Interviewer: What is the target, and where is the site?

Designer: It is the Psychrobacillus sporulation lipoprotein YhcN/YlaJ, or possibly one domain of it. The site spans helices and loops, mixing hydrophobic and charged residues.

Interviewer: The target sequence is MKRLLILLTLTLLVTACGSVNENIKAEMHGDVEQVLTTIETSLEMDREPTSEEWETFNEYKEKYDSKLSDGELSDDERLLDTLVEGLISKVDNKQSLDSADKRLKGEIEEIRTFMEKGEY

The starting 90-residue minibinder is GLLYEELIESNGNLYRFRFFFSLLVKHGGNVIFEVRSRVDRLDEEGEYRLFAKFIELVKASENASPEEKMAAVRAMADEMVAEARELIAQ

Modelled complex:
């Protein structure tokens, strides 16, 4: 009796703690969030990404290129990967074409909205 | 499929612009196309090397005609070409 009630309570607490797009695996959500946070850090510090930060981006691309090739990504995960790789490409292009923190931040927010609500 | 290919000379350098599209997914009553670009620069050894890459998404209604869908893709590619030209002009 107590164990069943505790399990139901814990399940309800986990469900109530967040809204996530169920078509995106938690692993990918975490991997993408790491990339977004890393980009945000470089933007907040008004600097280009470090070589370690670029290693983070390259590891992301290698991992998800492999998963795409192996057929492991859902349609929503393929869309998410394209958005994230597009964001990384804009960082890589230096965005010296009048790149503004505002444009990159806007794209980060679009990606987070997609991960949370499935809206695109 | 290949949308655009052009050789551009800028500031003494030769660049090759190539833009591609593909259907990515269907989502929310739309078809979503991926438009990618590869801009290469000719190096001193005569080999093209990646200079810049662009990736953009295009949404078109699932109910749009094939011609309307392609027009949306080409409009995005035109914007991306303009951005690439600005980048190489630096």
């Amino acid at each position: 009796m107590k164990r069943l009630l505790i399990l139901l309570t814990l399940t309800l607490l986990v469900t109530a703690c967040g809204s996530v797009n169920e078509n995106i695996k938690a692993e990918m959500h975490g991997d993408v969030e790491q990339v977004l946070t890393t980009i945000e850090t470089s933007l907040e510090m008004d600097r280009e990404p470090t070589s370690e930060e670029w290693e983070t981006f390259n590891e992301y691309k290698e991992k998800y290129d492999s998963k795409l090739s192996d057929g492991e990504l859902s349609d929503d995960e393929r869309l998410l990967d394209t958005l994230v790789e597009g964001l990384i490409s804009k960082v890589d292009n230096k965005q010296s074409l009048d790149s503004a923190d505002k444009r990159l931040k806007g794209e980060i927010e679009e990606i987070r909205t997609f991960m949370e609500k499935g809206e695109y | 499929g290949l949308l655009y290919e052009e050789l551009i000379e800028s500031n003494g350098n030769l660049y090759r612009f190539r833009f591609f599209f593909s259907l990515l997914v269907k989502h929310g009553g739309n078809v979503i196309f991926e438009v990618r670009s590869r801009v290469d620069r000719l190096d001193e050894e005569g080999e093209y090397r990646l200079f810049a890459k662009f990736i953009e998404l295009v949404k078109a209604s699932e109910n749009a005609s094939p011609e309307e869908k392609m027009a949306a893709v080409r409009a995005m590619a035109d914007e991306m070409v303009a951005e690439a030209r600005e980048l190489i002009a630096q």

How should I read the answers?

Designer: Every structure and binding effect is a computed prediction, not a measurement. Each design modifies the incumbent, the best so far. Mutated positions are the binder's; the residues they touch are the target's.

Interviewer: Take I to K at position 55, E to M at 83, E to W at 86 and Q to W at 90. I55 meets E85, G86 and K90, E83 pairs with R103, E86 touches L97, and Q90 grazes S96. Would this outcompete the start?

Designer: No, it is predicted to lose badly. No reliable binding arrangement emerges. Sacrificing hydrophobic packing and a salt bridge together may be too much.

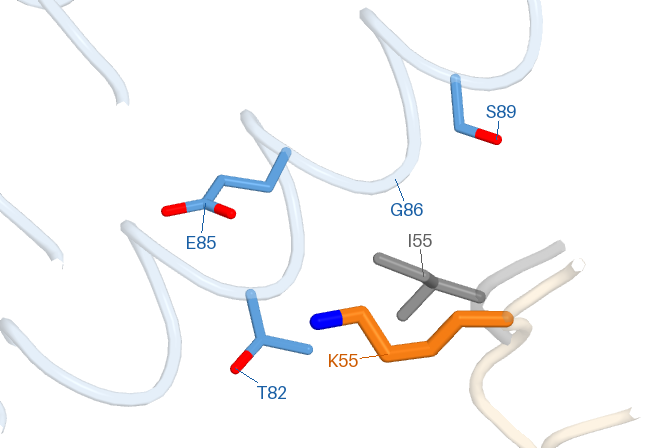
I to K at position 55 near target T82, E85, G86 and S89, with the old side chain gray, the new orange and the target blue. Here and below, any dashes link polar atoms that lie close in one sampled model; the description keeps to bonds found in a majority of the models.

Interviewer: K26 and D40 have no lasting target contacts. Would K to H at position 26 and D to Y at 40 be expected to raise or lower binding?

Designer: Raise it, the predictions say, so both carry forward. Neither new residue engages the target, but binder R36 gains a salt bridge to E85, while binder E56 approaches the like-charged E107. The benefit is presumably indirect.

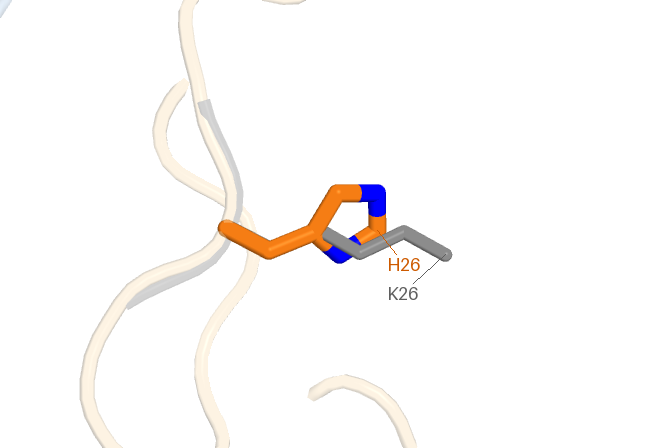
K to H at position 26, with no target residue close enough to draw.

Interviewer: Is L to E at position 24, with E to S at 83, bad news? L24 lies against L79 and T82 and hydrogen-bonds to R78 through the backbone; E83 pairs with R103.

Designer: Yes, very bad in the predictions. E24 loses its hold and S83 hardly reaches R103. Charge probably suits the hydrophobic surface around L79 poorly.

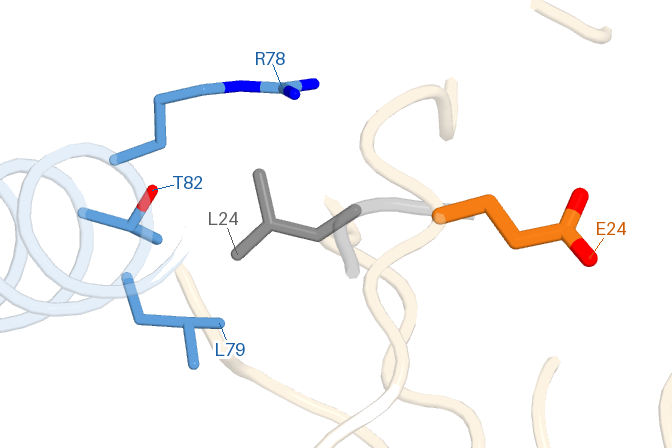
L to E at position 24 near target R78, L79 and T82.

Interviewer: Would E to K at position 34, which grazes T82, and S to L at 37, which has no stable contact, beat the incumbent?

Designer: Plausibly not; as modeled they look evenly matched, so the incumbent stays. K34 settles against T82 and L37 stays uninvolved, but the bridge to E85 goes. Gains and losses may cancel.

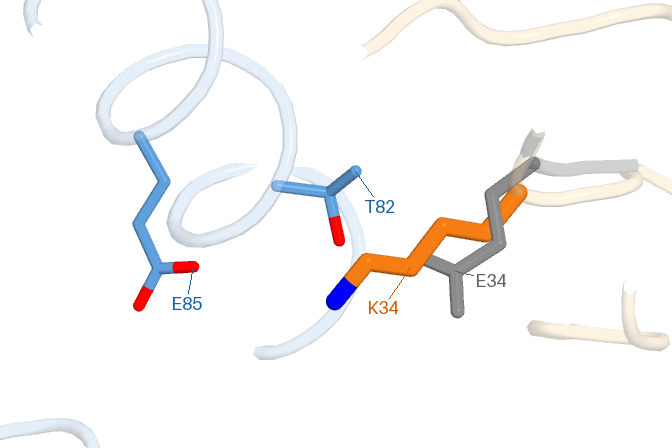
E to K at position 34 near target T82 and E85.

Interviewer: Consider L to F at position 24, H to K at 27, A to T at 52 and F to Y at 54. L24 covers L79 and T82; H27 touches L79 and F114 and bonds to G118's backbone; the others brush N93. Does predicted binding rise or fall?

Designer: It most likely falls sharply. F24 keeps its neighbors, T52 and Y54 engage N93, and K27 pairs with D76. But K27 abandons L79 and G118, and the E85 bridge disappears, perhaps outweighing those gains.

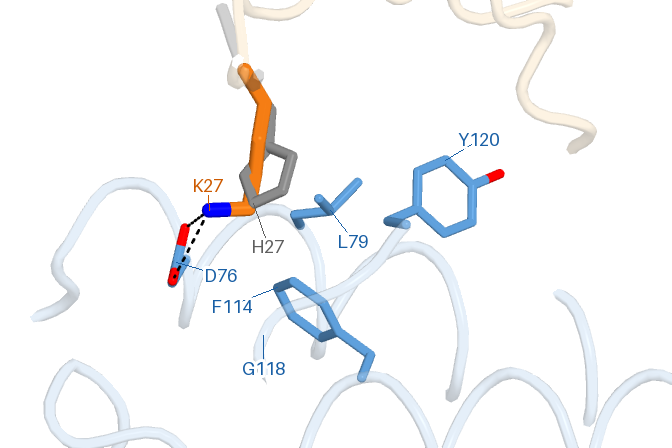
H to K at position 27 near target D76, L79, F114, G118 and Y120.

Interviewer: Are E to M at position 34 and F to L at 54 bad news? The originals only skim T82 and N93, respectively.

Designer: Yes, predicted binding is far worse, with no dependable placement. Such light contacts don't explain it.

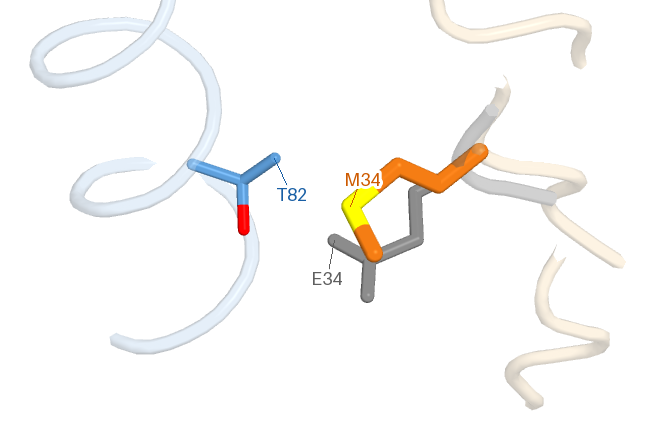
E to M at position 34 near target T82, overlaid on the earlier design's pose.

Interviewer: Take L to Y at position 24, V to A at 25, K to S at 53 and I to F at 55. L24 and V25 meet R78 and L79, V25 also D75, K53's backbone bonds to N93, and I55 covers E85 and G86. Would this win?

Designer: No, it is expected to lose heavily. Y24 and F55 touch T82, and S53 keeps the backbone bond, which needs no particular side chain. A25 loses contact, so reduced coverage of L79 may contribute.

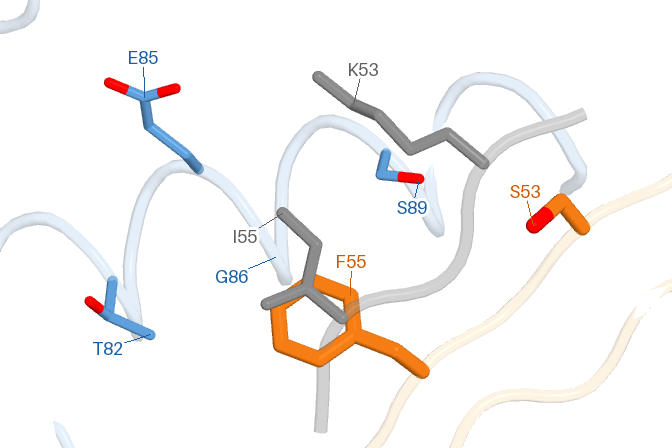
I to F at position 55 and K to S at 53, with target T82, E85, G86 and S89.

Interviewer: Take L to Y at position 24, beside L79 and T82, and K to R at 53, whose backbone holds N93. Would they be expected to raise or lower binding?

Designer: Lower it greatly, as modeled. Y24 hydrogen-bonds to T82, but binder V25 leaves D75 and L79, possibly displaced by the ring. R53 keeps its bond but nears the target's like-charged K61.

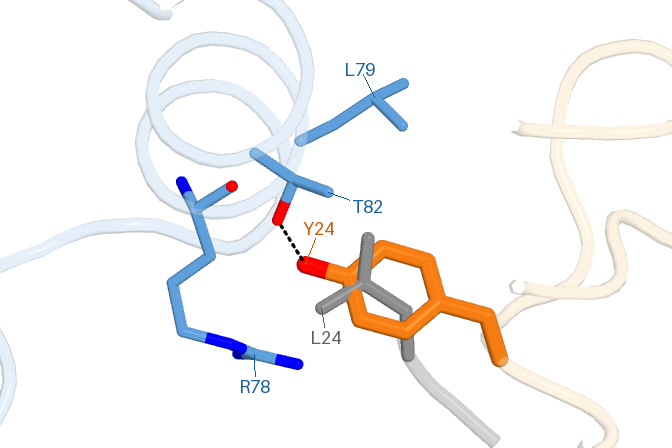
L to Y at position 24 near target R78, L79 and T82.

Interviewer: Is L to F at that same position 24 bad news with K to E at 59? K59 rests against Y120 and bonds to its backbone.

Designer: Yes, the predicted loss is large. F24 still covers L79 and T82, but binder V25 slips off L79. E59 touches Y120 without the bond, and its acid may be unwelcome beside the target's terminal carboxylate.

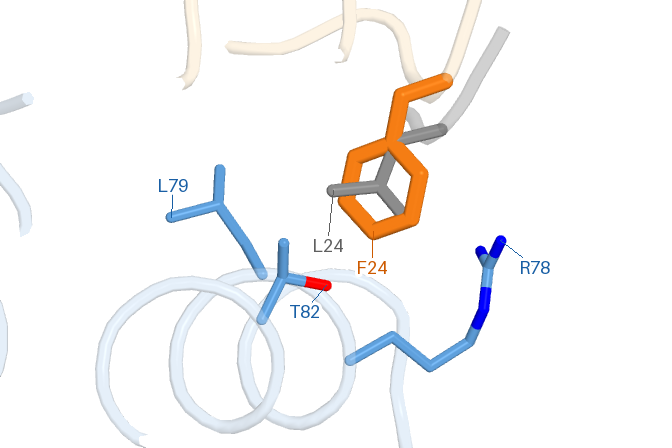
L to F at position 24 near target R78, L79 and T82.

Interviewer: Would R to E at position 36, which pairs with E85, and I to R at 55, which covers E85 and G86, outcompete the incumbent?

Designer: No, they are predicted to fall far behind. E36 loses the bridge, and R55 makes only a backbone bond to K90. Glycine leaves the helix surface exposed, which probably suits a compact hydrophobic partner.

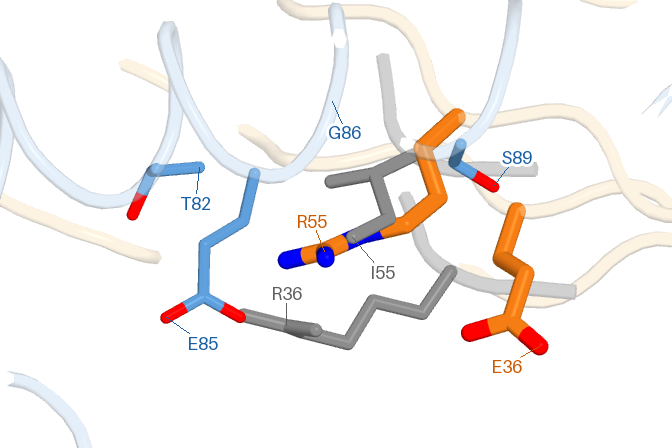
I to R at position 55 and R to E at 36, with target T82, E85, G86 and S89.

Interviewer: Which way does predicted binding go with L to A at position 24, over L79 and T82, and L to F at 57, over T82, L83 and Y120?

Designer: Steeply down, most likely. A24 scarcely reaches T82, F57 trades Y120 for G86, and the binder shifts. Shrinking one leucine while enlarging the other probably spoils the fit.

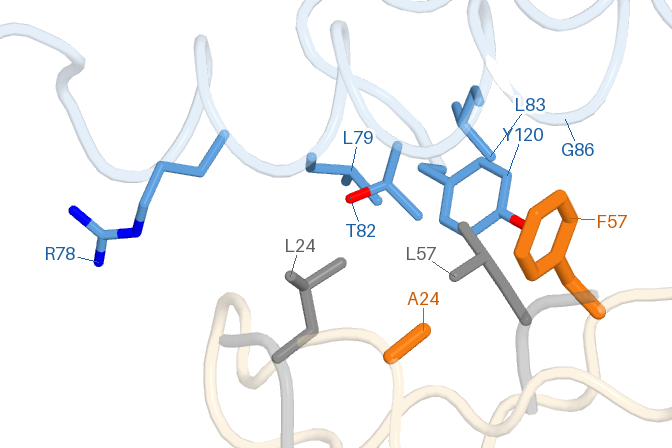
L to F at position 57 and L to A at 24, with target R78, L79, T82, L83, G86 and Y120.

Interviewer: Consider L to F at position 24, K to N at 53, E to K at 56 and E to R at 83. L24 meets L79 and K53 holds N93; both glutamates pair with R103, E56 also with K90. Bad news?

Designer: Yes, very bad as modeled, with no convincing complex. The charge reversals probably repel K90 and R103.

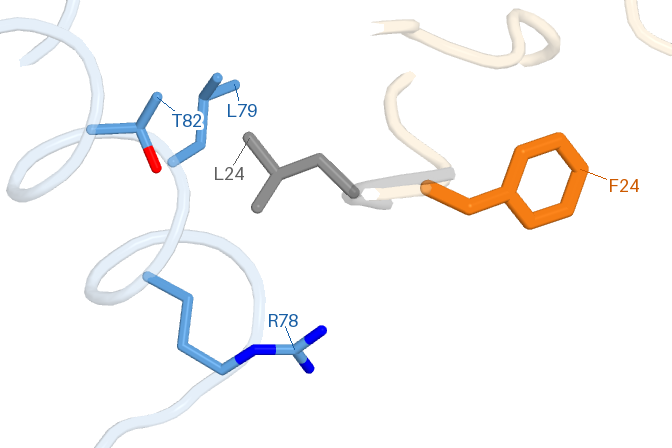
L to F at position 24 near target R78, L79 and T82.

Interviewer: Take L to H at position 24, H to M at 27, F to Q at 54 and L to I at 57. L24 and H27 flank L79, H27 bonds to G118, F54 brushes N93, and L57 touches T82, L83 and Y120. Would this win?

Designer: No, it is expected to lose. H24 disengages, M27 keeps L79 and F114 but drops G118, Q54 remains marginal, and I57 trades L83 for L79. Retained hydrophobic contacts may limit the damage.

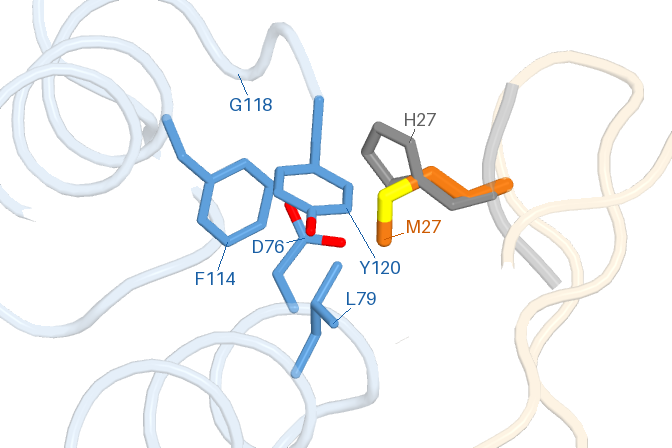
H to M at position 27 near target D76, L79, F114, G118 and Y120.

Interviewer: Consider L to E at position 24, E to L at 34, E to W at 56 and K to F at 59. L24 and E34 touch T82, E56 pairs with K90 and R103, and K59 holds Y120. Is binding expected to rise or fall?

Designer: It most likely plummets, and the binder's placement becomes uncertain. Removing hydrophobic and charged anchors together could explain that.

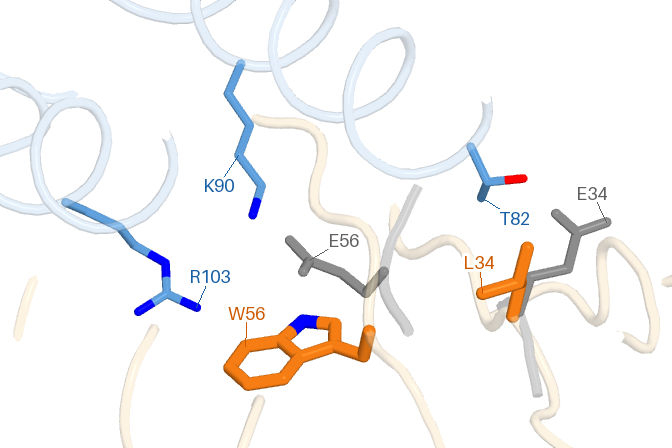
E to W at position 56 and E to L at 34, with target T82, K90 and R103.

Interviewer: Are Y to P at position 48, A to V at 60, E to Q at 83 and A to G at 84 bad news? Only E83 has a lasting contact, its bridge to R103.

Designer: No, they are predicted good news, and all carry forward. Q83 rests against R103, while the others stay off the target. Binder L57 gains L79, and binder L87 and Q90 gain Q95 and K94, respectively. The helix may sit better, though no single mutation earns the credit.

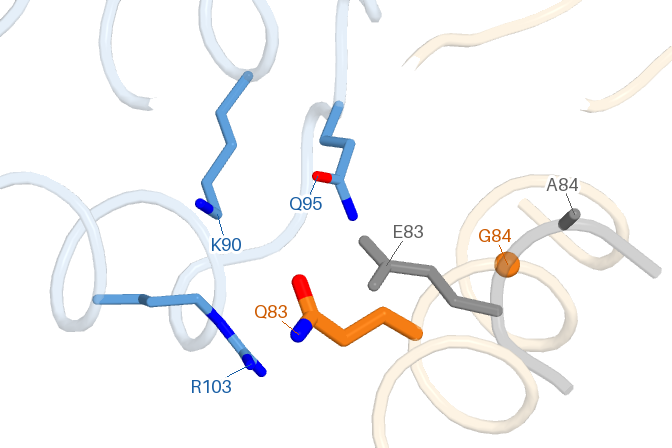
E to Q at position 83 and A to G at 84, with target K90, Q95 and R103.

Interviewer: Would E to L at position 34, skimming T82, and A to V at 52, skimming N93, outcompete this incumbent?

Designer: No, in the predictions they lose badly. L34 stays marginal, while V52 presses against N93, perhaps displacing binder L87 from it. Binder Q83 also leaves R103, though binder E56 pairs with it again.

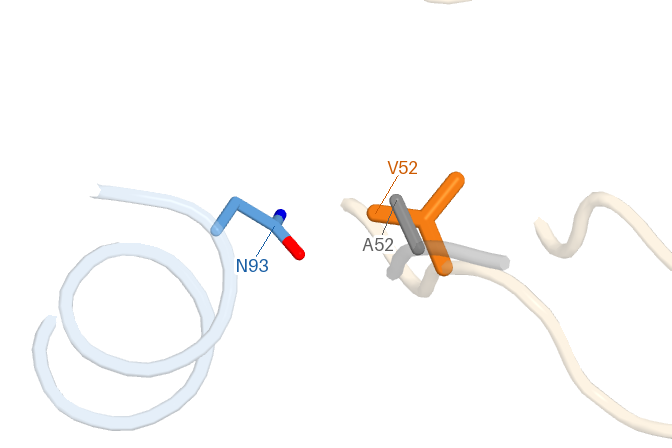
A to V at position 52 near target N93.

Interviewer: Which design comes out best?

Designer: The one combining H26, Y40, P48, V60, Q83 and G84, with a confidently modeled interface and better predicted binding than the start: GLLYEELIESNGNLYRFRFFFSLLVHHGGNVIFEVRSRVYRLDEEGEPRLFAKFIELVKVSENASPEEKMAAVRAMADEMVAQGRELIAQ

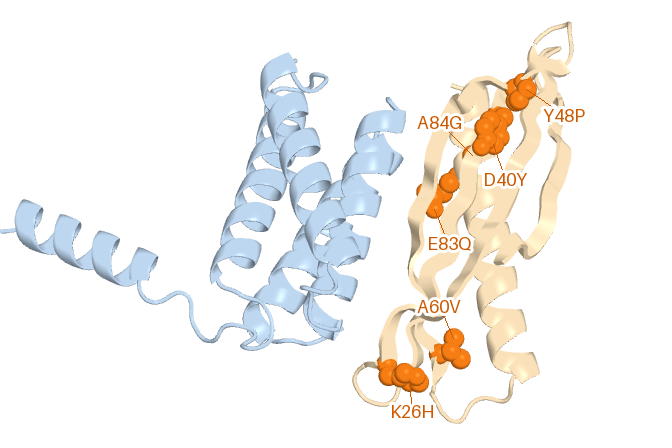
The final complex, with the target pale blue, the binder pale orange and side chains differing from the start as orange spheres.

Interviewer: What does this target want from a binder?

Designer: The predictions favor moderately sized hydrophobic side chains on the binder's strands: L24, V25, I55 and L57 over the target's L79, T82, L83 and G86. Binder H27 covers L79 and F114, I32 and K59 meet Y120, K53's backbone holds N93, and acidic E56 pairs with K90. Binder Q83 suffices beside R103, while L87 and Q90 engage the stretch from N93 to S96.

The predictions disfavor replacing the binder's L24 or I55, or putting positive charge opposite the target's K90 and R103. Since mutations always come in groups, these are inferences about individual positions.